Interviewer: The target is the quinol monooxygenase YgiN from Actinomycetes.

Target sequence: MYSLYGFVTPAPGMRSELREVLLSLVAPSRAEPGNVEYHLHEEDDGRFFLYEVWRGDADFAAHMETPHMTGFARRAGDLIAGAPEAYHGRMISPPVSVRAPV

Starting minibinder: QRKRRILRAWILFLIEYYGEKIAGRVNDLSDEELDELIERVAPAALEIMKNKGIDVTLEEIKAEAREIYERRFR

This is the structural model for those sequences.
């Protein structure tokens, strides 16, 4: 599996708008066939980050080509300060099993 | 080849991001606007990759960004 932490800092005055835009990415990203995990976080000082897990790096590349991600990239020009930060890795611990409903 | 796929994915994101910041659009940039775009995109892409096991120069990243732009946005 391919995983990343992606960080974005809101531009001055854009914290609430950035939160809403980032929240809007969660459902369509989780609906992508290659997505394993997609979890948005807000830090106390207003920086946001996503913890993402994809079946493979090709699935992350496909994610970045989706209309919801290209649309975000264009809006991010007014919403975030500077470029995103990212840390990429191969997930070497197994995922936690989810107990199925009975 | 995995790391090159990730580099291209970030270049695509950064083209959209900086196209909005520079010109308010990504399509049909002038030659001057495209040159400015590439000068923003390439250093940012290099920083995101942190040169982790990819033997690419800044000039190679600029060439890749120009190729992606011409293919996707012209």
């Amino acid at each position: 599996m391919y995983s990343l932490y992606g960080f974005v800092t809101p531009a001055p005055g854009m914290r609430s708008e950035l939160r809403e835009v980032l929240l809007s990415l969660v459902a369509p990203s989780r609906a992508e066939p290659g997505n394993v995990e997609y979890h948005l976080h807000e830090e106390d000082d207003g920086r946001f980050f996503l913890y993402e897990v994809w079946r493979g790096d090709a699935d992350f590349a496909a994610h970045m080509e989706t209309p919801h991600m290209t649309g975000f990239a264009r809006r991010a020009g007014d919403l975030i300060a500077g470029a995103p930060e990212a840390y990429h890795g191969r997930m070497i611990s197994p995922p936690v099993s989810v107990r199925a409903p009975v | 080849q995995r790391k090159r796929r990730i580099l291209r994915a970030w270049i695509l994101f950064l083209i959209e991001y900086y196209g909005e910041k520079i010109a308010g659009r990504v399509n049909d940039l002038s030659d001057e606007e495209l040159d400015e775009l590439i000068e923003r995109v390439a250093p940012a892409a290099l920083e995101i990759m942190k040169n982790k096991g990819i033997d690419v120069t800044l000039e190679e990243i600029k060439a890749e960004a120009r190729e992606i732009y011409e293919r996707r946005f012209r």

All structures and binding effects here are computed, and none has been tested experimentally.

In the first trial, what does Phe13 to Asp do in the binder's first helix?

Designer: The variant is predicted to bind far worse. Phe13 rests against the target's Met64, Phe72, Ala73 and Pro84, whereas with Asp the binder cannot be placed reliably. Burying a charge in that nonpolar patch is probably too costly. The starting design remains the template, the best so far, on which each trial builds.

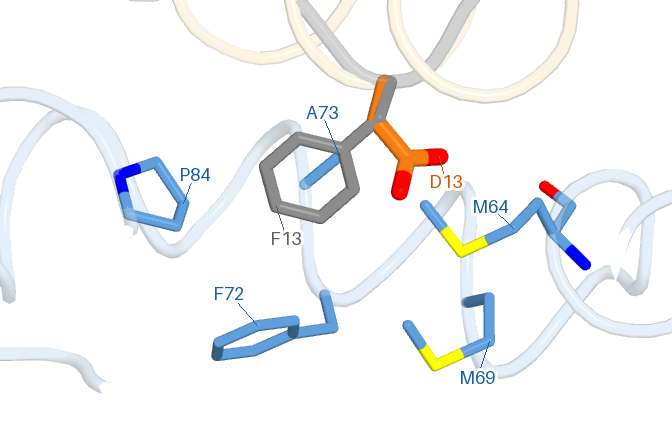
Binder Phe13 to Asp, overlaid on the earlier pose, with the old side chain gray, the new one orange, and target Met64, Phe72, Ala73 and Pro84 blue. These views use one predicted model apiece and draw its polar contacts as dashes; the description keeps to bonds found in a majority of the models.

Interviewer: What about Tyr17 to Met, a turn along that helix?

Designer: Computed binding goes up, and Met17 joins the template. Tyr touches the target's Ala76, Gly77, Ile80 and Gly82, hydrogen bonding to the Gly82 backbone. Met keeps only Ala76 and Gly77, but binder Phe13 now reaches Ala76 too. A slimmer, flexible side chain may let the helix settle better.

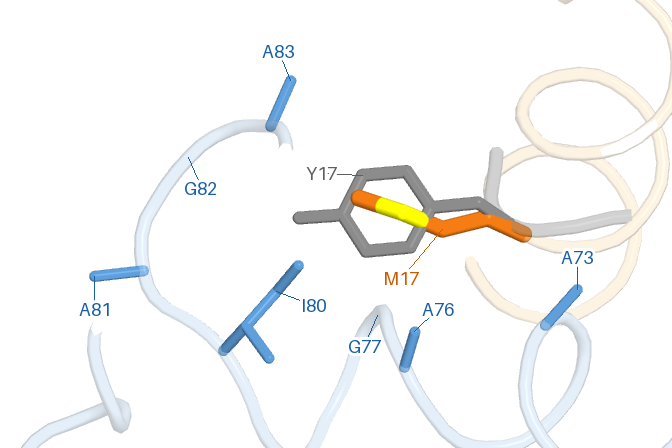
Binder Tyr17 to Met, with target Ala76, Gly77, Ile80 and Gly82.

Interviewer: And the binder's Glu20 to Asn?

Designer: Predicted binding is about the same, so the template stays. Either residue lies against target Arg74, suggesting that the negative charge adds little.

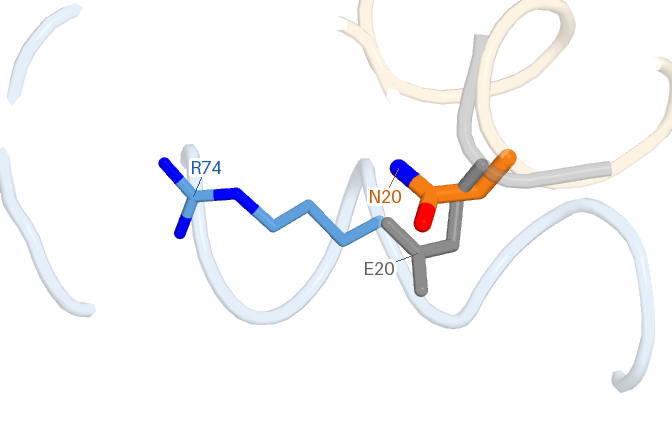
Binder Glu20 to Asn, with target Arg74.

Interviewer: How does Arg72 to Asn fare, in the binder's third helix?

Designer: Computed binding hardly moves, and Arg stays. A salt bridge to target Glu65 disappears, so that pairing seems dispensable here.

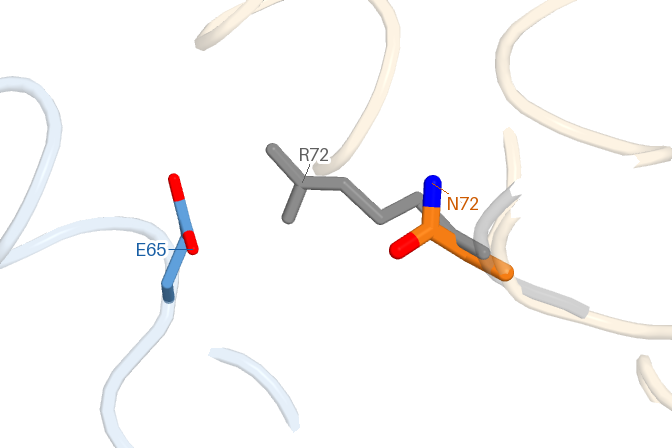
Binder Arg72 to Asn, with target Glu65.

Interviewer: Back in the first helix, Leu14 to Arg?

Designer: That is predicted to bind much worse and is dropped. Leu only grazes the target's Ala83 and Pro84. Arg gains a hydrogen bond to the Pro84 backbone, while binder Lys21 loses its bond to target Gly77. Those contacts don't explain so large a fall, though a charge may be hard to accommodate beside nonpolar residues.

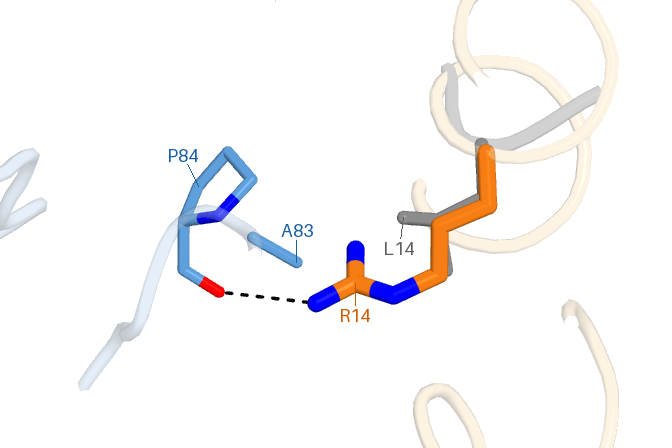
Binder Leu14 to Arg, with target Ala83 and Pro84.

Interviewer: What happens with the binder's Met17 to Ile?

Designer: Computed binding goes down, so Met stays. On the target, Ile keeps Ala76 but trades Gly77 for Ala73 and Pro84, and binder Phe13 loses its contact with Ala76. Ile branches close to the backbone, which may fit this spot less well.

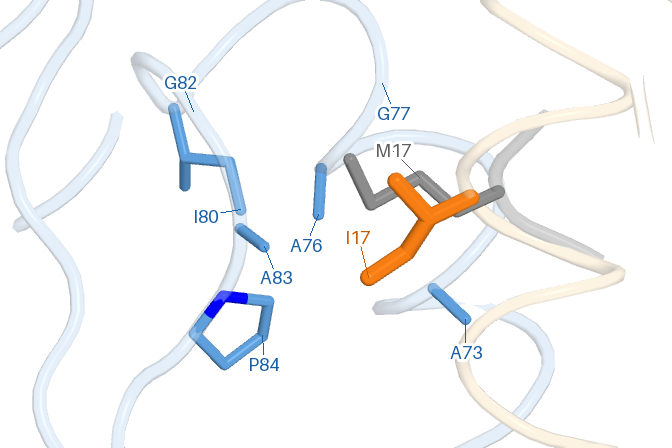
Binder Met17 to Ile, with target Ala73, Ala76, Gly77 and Pro84.

Interviewer: And its neighbor, Glu16 to Arg?

Designer: This variant is predicted to bind better and becomes the template. Glu forms a salt bridge with target Arg74. Arg instead pairs with target Glu65 and lies along Thr70 and Ala73. The new pairing and packing apparently outweigh having a positive charge near Arg74.

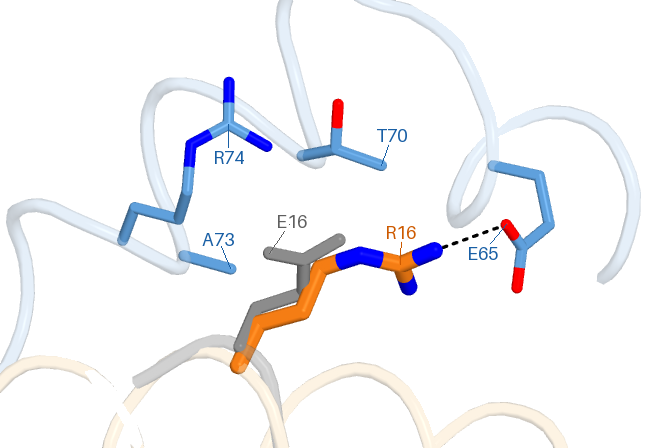
Binder Glu16 to Arg, with target Glu65, Thr70, Ala73 and Arg74.

Interviewer: What about two binder substitutions together, Trp10 to Met and Phe13 to Tyr?

Designer: Computed binding falls sharply, and neither is kept. In the template, Trp10 spans the target's Phe60, Met64, Pro84 and Ala86 and hydrogen bonds to His88. The variant has no dependable modeled position. Met removes a broad ring and Tyr brings a hydroxyl to a nonpolar patch, so either could be responsible.

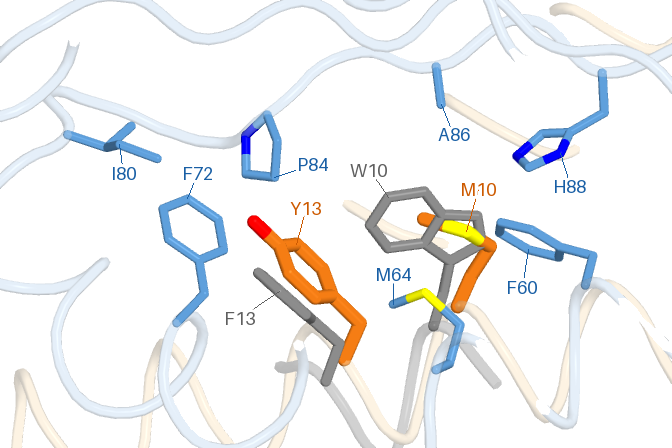
Binder Trp10 to Met and Phe13 to Tyr, with target Phe60, Met64, Phe72, Pro84 and His88.

Interviewer: And Ile6 to Asn in the binder's first helix, with Ile48 to Gly in its second?

Designer: The pair is predicted to bind worse and is set aside. Ile6 touches the target's Tyr2, Asp57, Phe60 and His88, while Asn keeps only Tyr2. Gly48 gains a backbone hydrogen bond with target Ala86. Lost packing or a helix loosened by glycine could explain the decline.

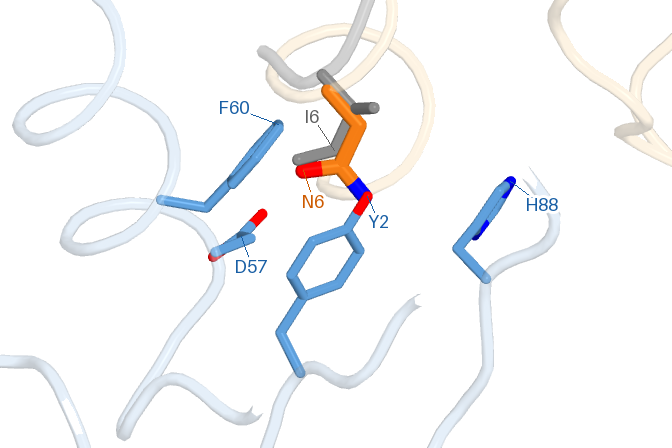
Binder Ile6 to Asn, with target Tyr2, Asp57, Phe60 and His88.

Interviewer: What does Asn27 to Glu do, in a binder loop?

Designer: It leaves predicted binding essentially unchanged and isn't kept. Asn has no lasting target contact, whereas Glu forms a salt bridge with target Arg74, and binder Lys21 gains one with target Asp78. Such pairs may barely repay the cost of displacing water.

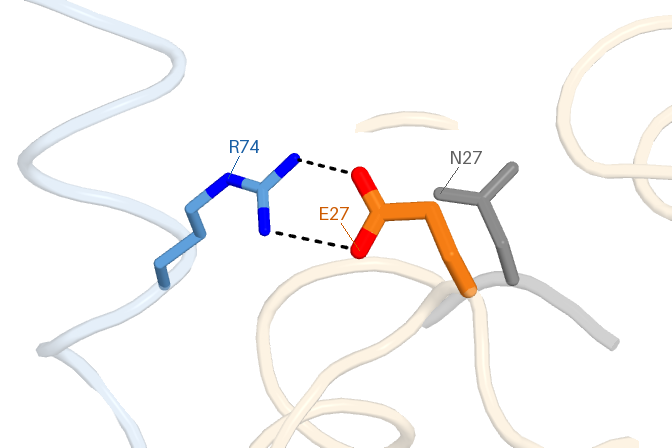
Binder Asn27 to Glu, with target Arg74.

Interviewer: How about the binder's Arg16 to Lys with Ile48 to Asp?

Designer: Computed binding goes down, so the template stands. Lys hydrogen bonds to target Thr70 but lacks Arg's salt bridge to Glu65. Asp48 bonds to the backbone of target Ala86, yet puts a charge where a nonpolar residue sat. This trial can't separate their effects.

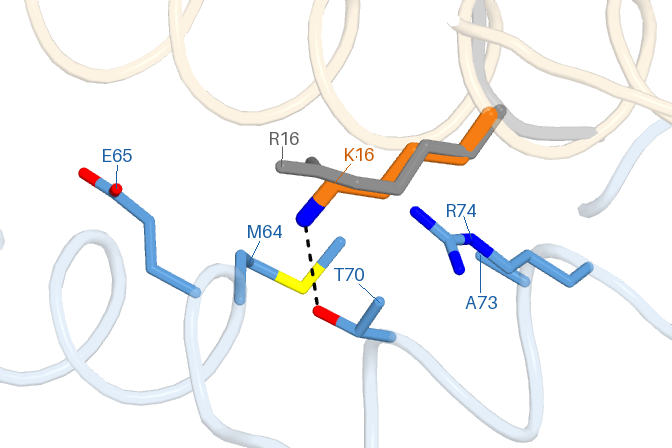
Binder Arg16 to Lys, with target Glu65, Thr70 and Ala73.

Interviewer: And the binder's Glu20 to Met?

Designer: It is predicted to bind about as well, leaving the template as it is. Met leans on target Arg74 just as Glu and Asn do, so this position looks tolerant.

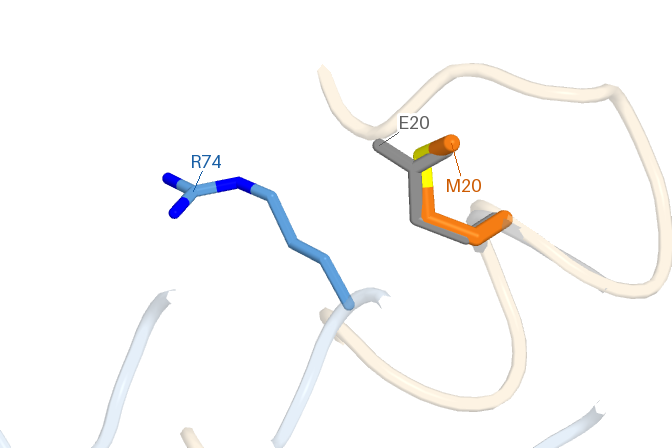
Binder Glu20 to Met, with target Arg74.

Interviewer: What comes of Trp10 to Phe with Ile48 to Leu in the binder?

Designer: Computed binding holds level, and neither carries forward. Phe keeps the target's Phe60 and His88 but loses Trp's hydrogen bond and wider reach. Leu48 settles against target Pro84, Glu85 and Ala86, a stretch Ile only brushes, and may make up for the smaller ring.

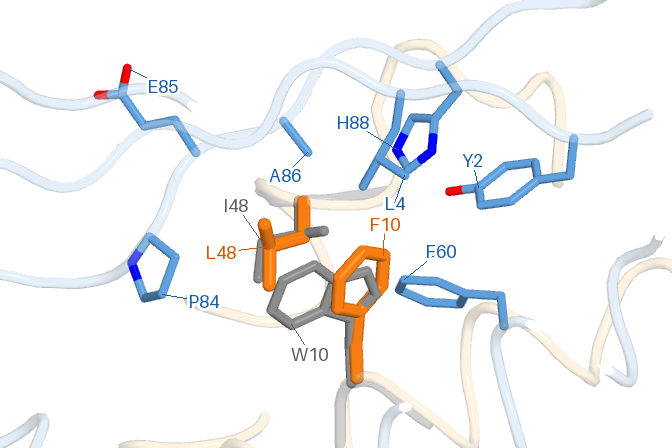
Binder Trp10 to Phe and Ile48 to Leu, with target Phe60, Pro84, Glu85, Ala86 and His88.

Interviewer: And Leu12 to Met in the binder's first helix?

Designer: There is no real change in predicted binding, so Leu stays. Met makes fuller contact with target Glu65, but nonpolar contact with a charged side chain probably offers little.

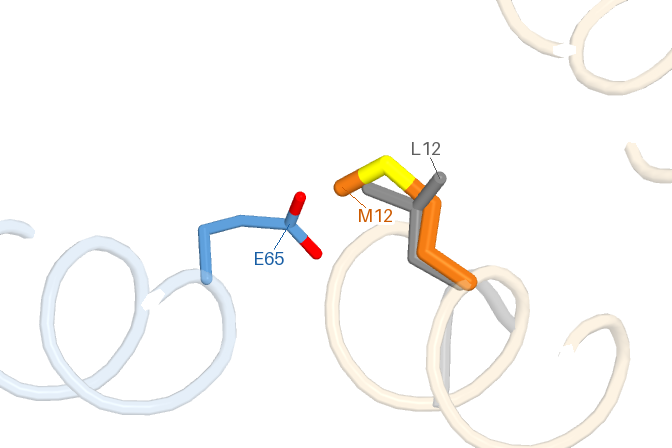
Binder Leu12 to Met, with target Glu65.

Interviewer: What if Glu20 to Met comes with Lys52 to Ala, in the binder's second helix?

Designer: Computed binding goes up, and both enter the template. Met20 still touches target Arg74. Lys52 lies against the target's Tyr87 and His88, while Ala keeps only His88. Since Met20 alone makes no clear difference, Ala52 seems to matter, by itself or in combination. Removing a long, charged side chain may ease the fit against that strand.

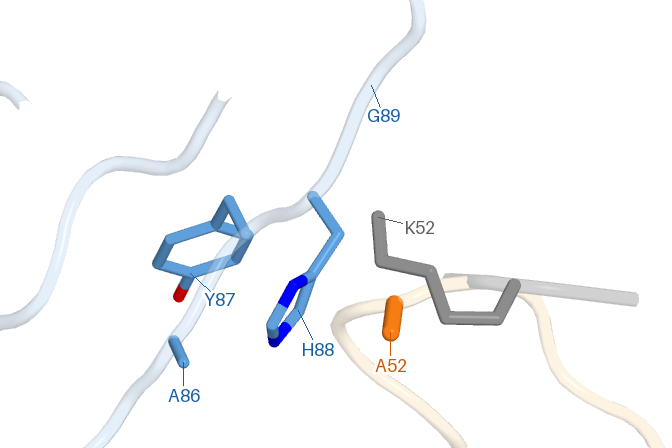
Binder Lys52 to Ala, with target Tyr87 and His88.

Interviewer: In the same helix, Ala44 to Val?

Designer: Predicted binding is much the same, and Ala stays. Val sits more snugly against target Ala83. Target Pro84 gains contact with binder Leu14 and Met17 but loses Phe13, so packing seems merely redistributed.

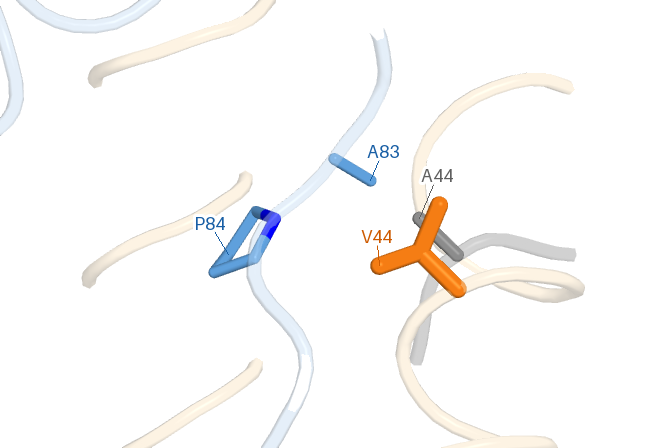
Binder Ala44 to Val, with target Ala83 and Pro84.

Interviewer: What about the binder's Ala9 to Leu with Met17 to Val?

Designer: That variant is predicted to bind far worse and is discarded. Ala9 nestles against target Ala61 and Met64. Leu trades Met64 for Phe60, which binder Trp10 no longer touches. Val17 loses target Gly77 and Ile80, along with the backbone hydrogen bond Met makes to Ala73 in this template. Crowding at position 9 and branching at 17 may both contribute.

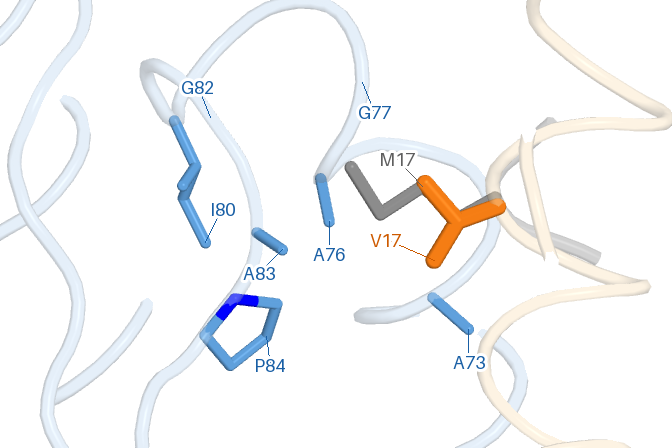
Binder Met17 to Val, with target Ala73, Ala76, Gly77 and Ile80.

Interviewer: And the binder's Met17 to Tyr with Ala52 to Ile?

Designer: Computed binding goes down, and neither is kept. Tyr regains its hydrogen bond to target Gly82, and Ile52 spreads over target Ala86, Tyr87 and His88. However, binder Trp10 loses target His88, and binder Phe13 loses target Ala76. Extra bulk at either site may unseat these central rings.

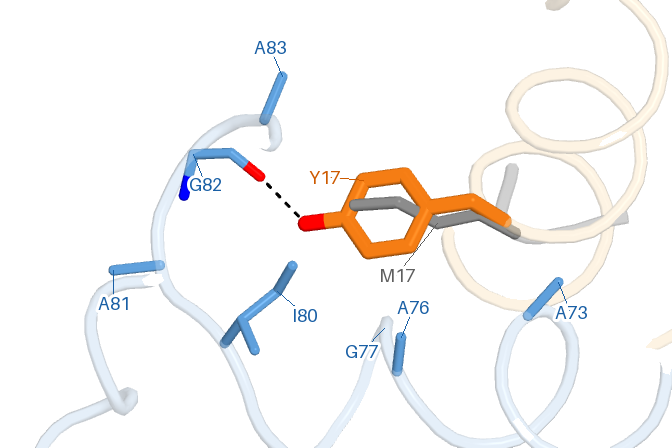
Binder Met17 to Tyr, with target Ala76, Gly77, Ile80 and Gly82.

Interviewer: Which design comes out best overall?

Designer: The one carrying Glu16 to Arg, Tyr17 to Met, Glu20 to Met and Lys52 to Ala. It is predicted to bind far better than the start, with a confidently modeled interface.

Final sequence: QRKRRILRAWILFLIRMYGMKIAGRVNDLSDEELDELIERVAPAALEIMKNAGIDVTLEEIKAEAREIYERRFR

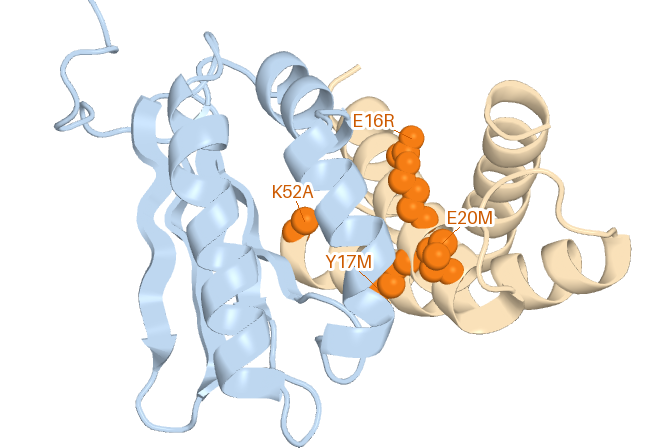
The final complex, with the target pale blue, the binder pale orange, and side chains that differ from the start as orange spheres.

Interviewer: What does this target want from a binder?

Designer: The predictions favor an interface carried by the binder's first helix, with Trp10 and Phe13 covering the nonpolar surface around target Phe60, Met64, Phe72 and Pro84. Phe is tolerated at binder position 10 when Leu48 accompanies it. Position 16 favors Arg, which reaches target Glu65, and position 17 favors flexible, unbranched Met. Paired substitutions suggest, less firmly, a nonpolar residue at binder position 6 and small ones at 9 and 52.

The predictions argue against Asp at binder position 13, Arg at 14, branching near the backbone at 17, and bulk that disturbs the central rings. Peripheral salt bridges barely shift computed binding, and a new hydrogen bond is no assurance that it will rise.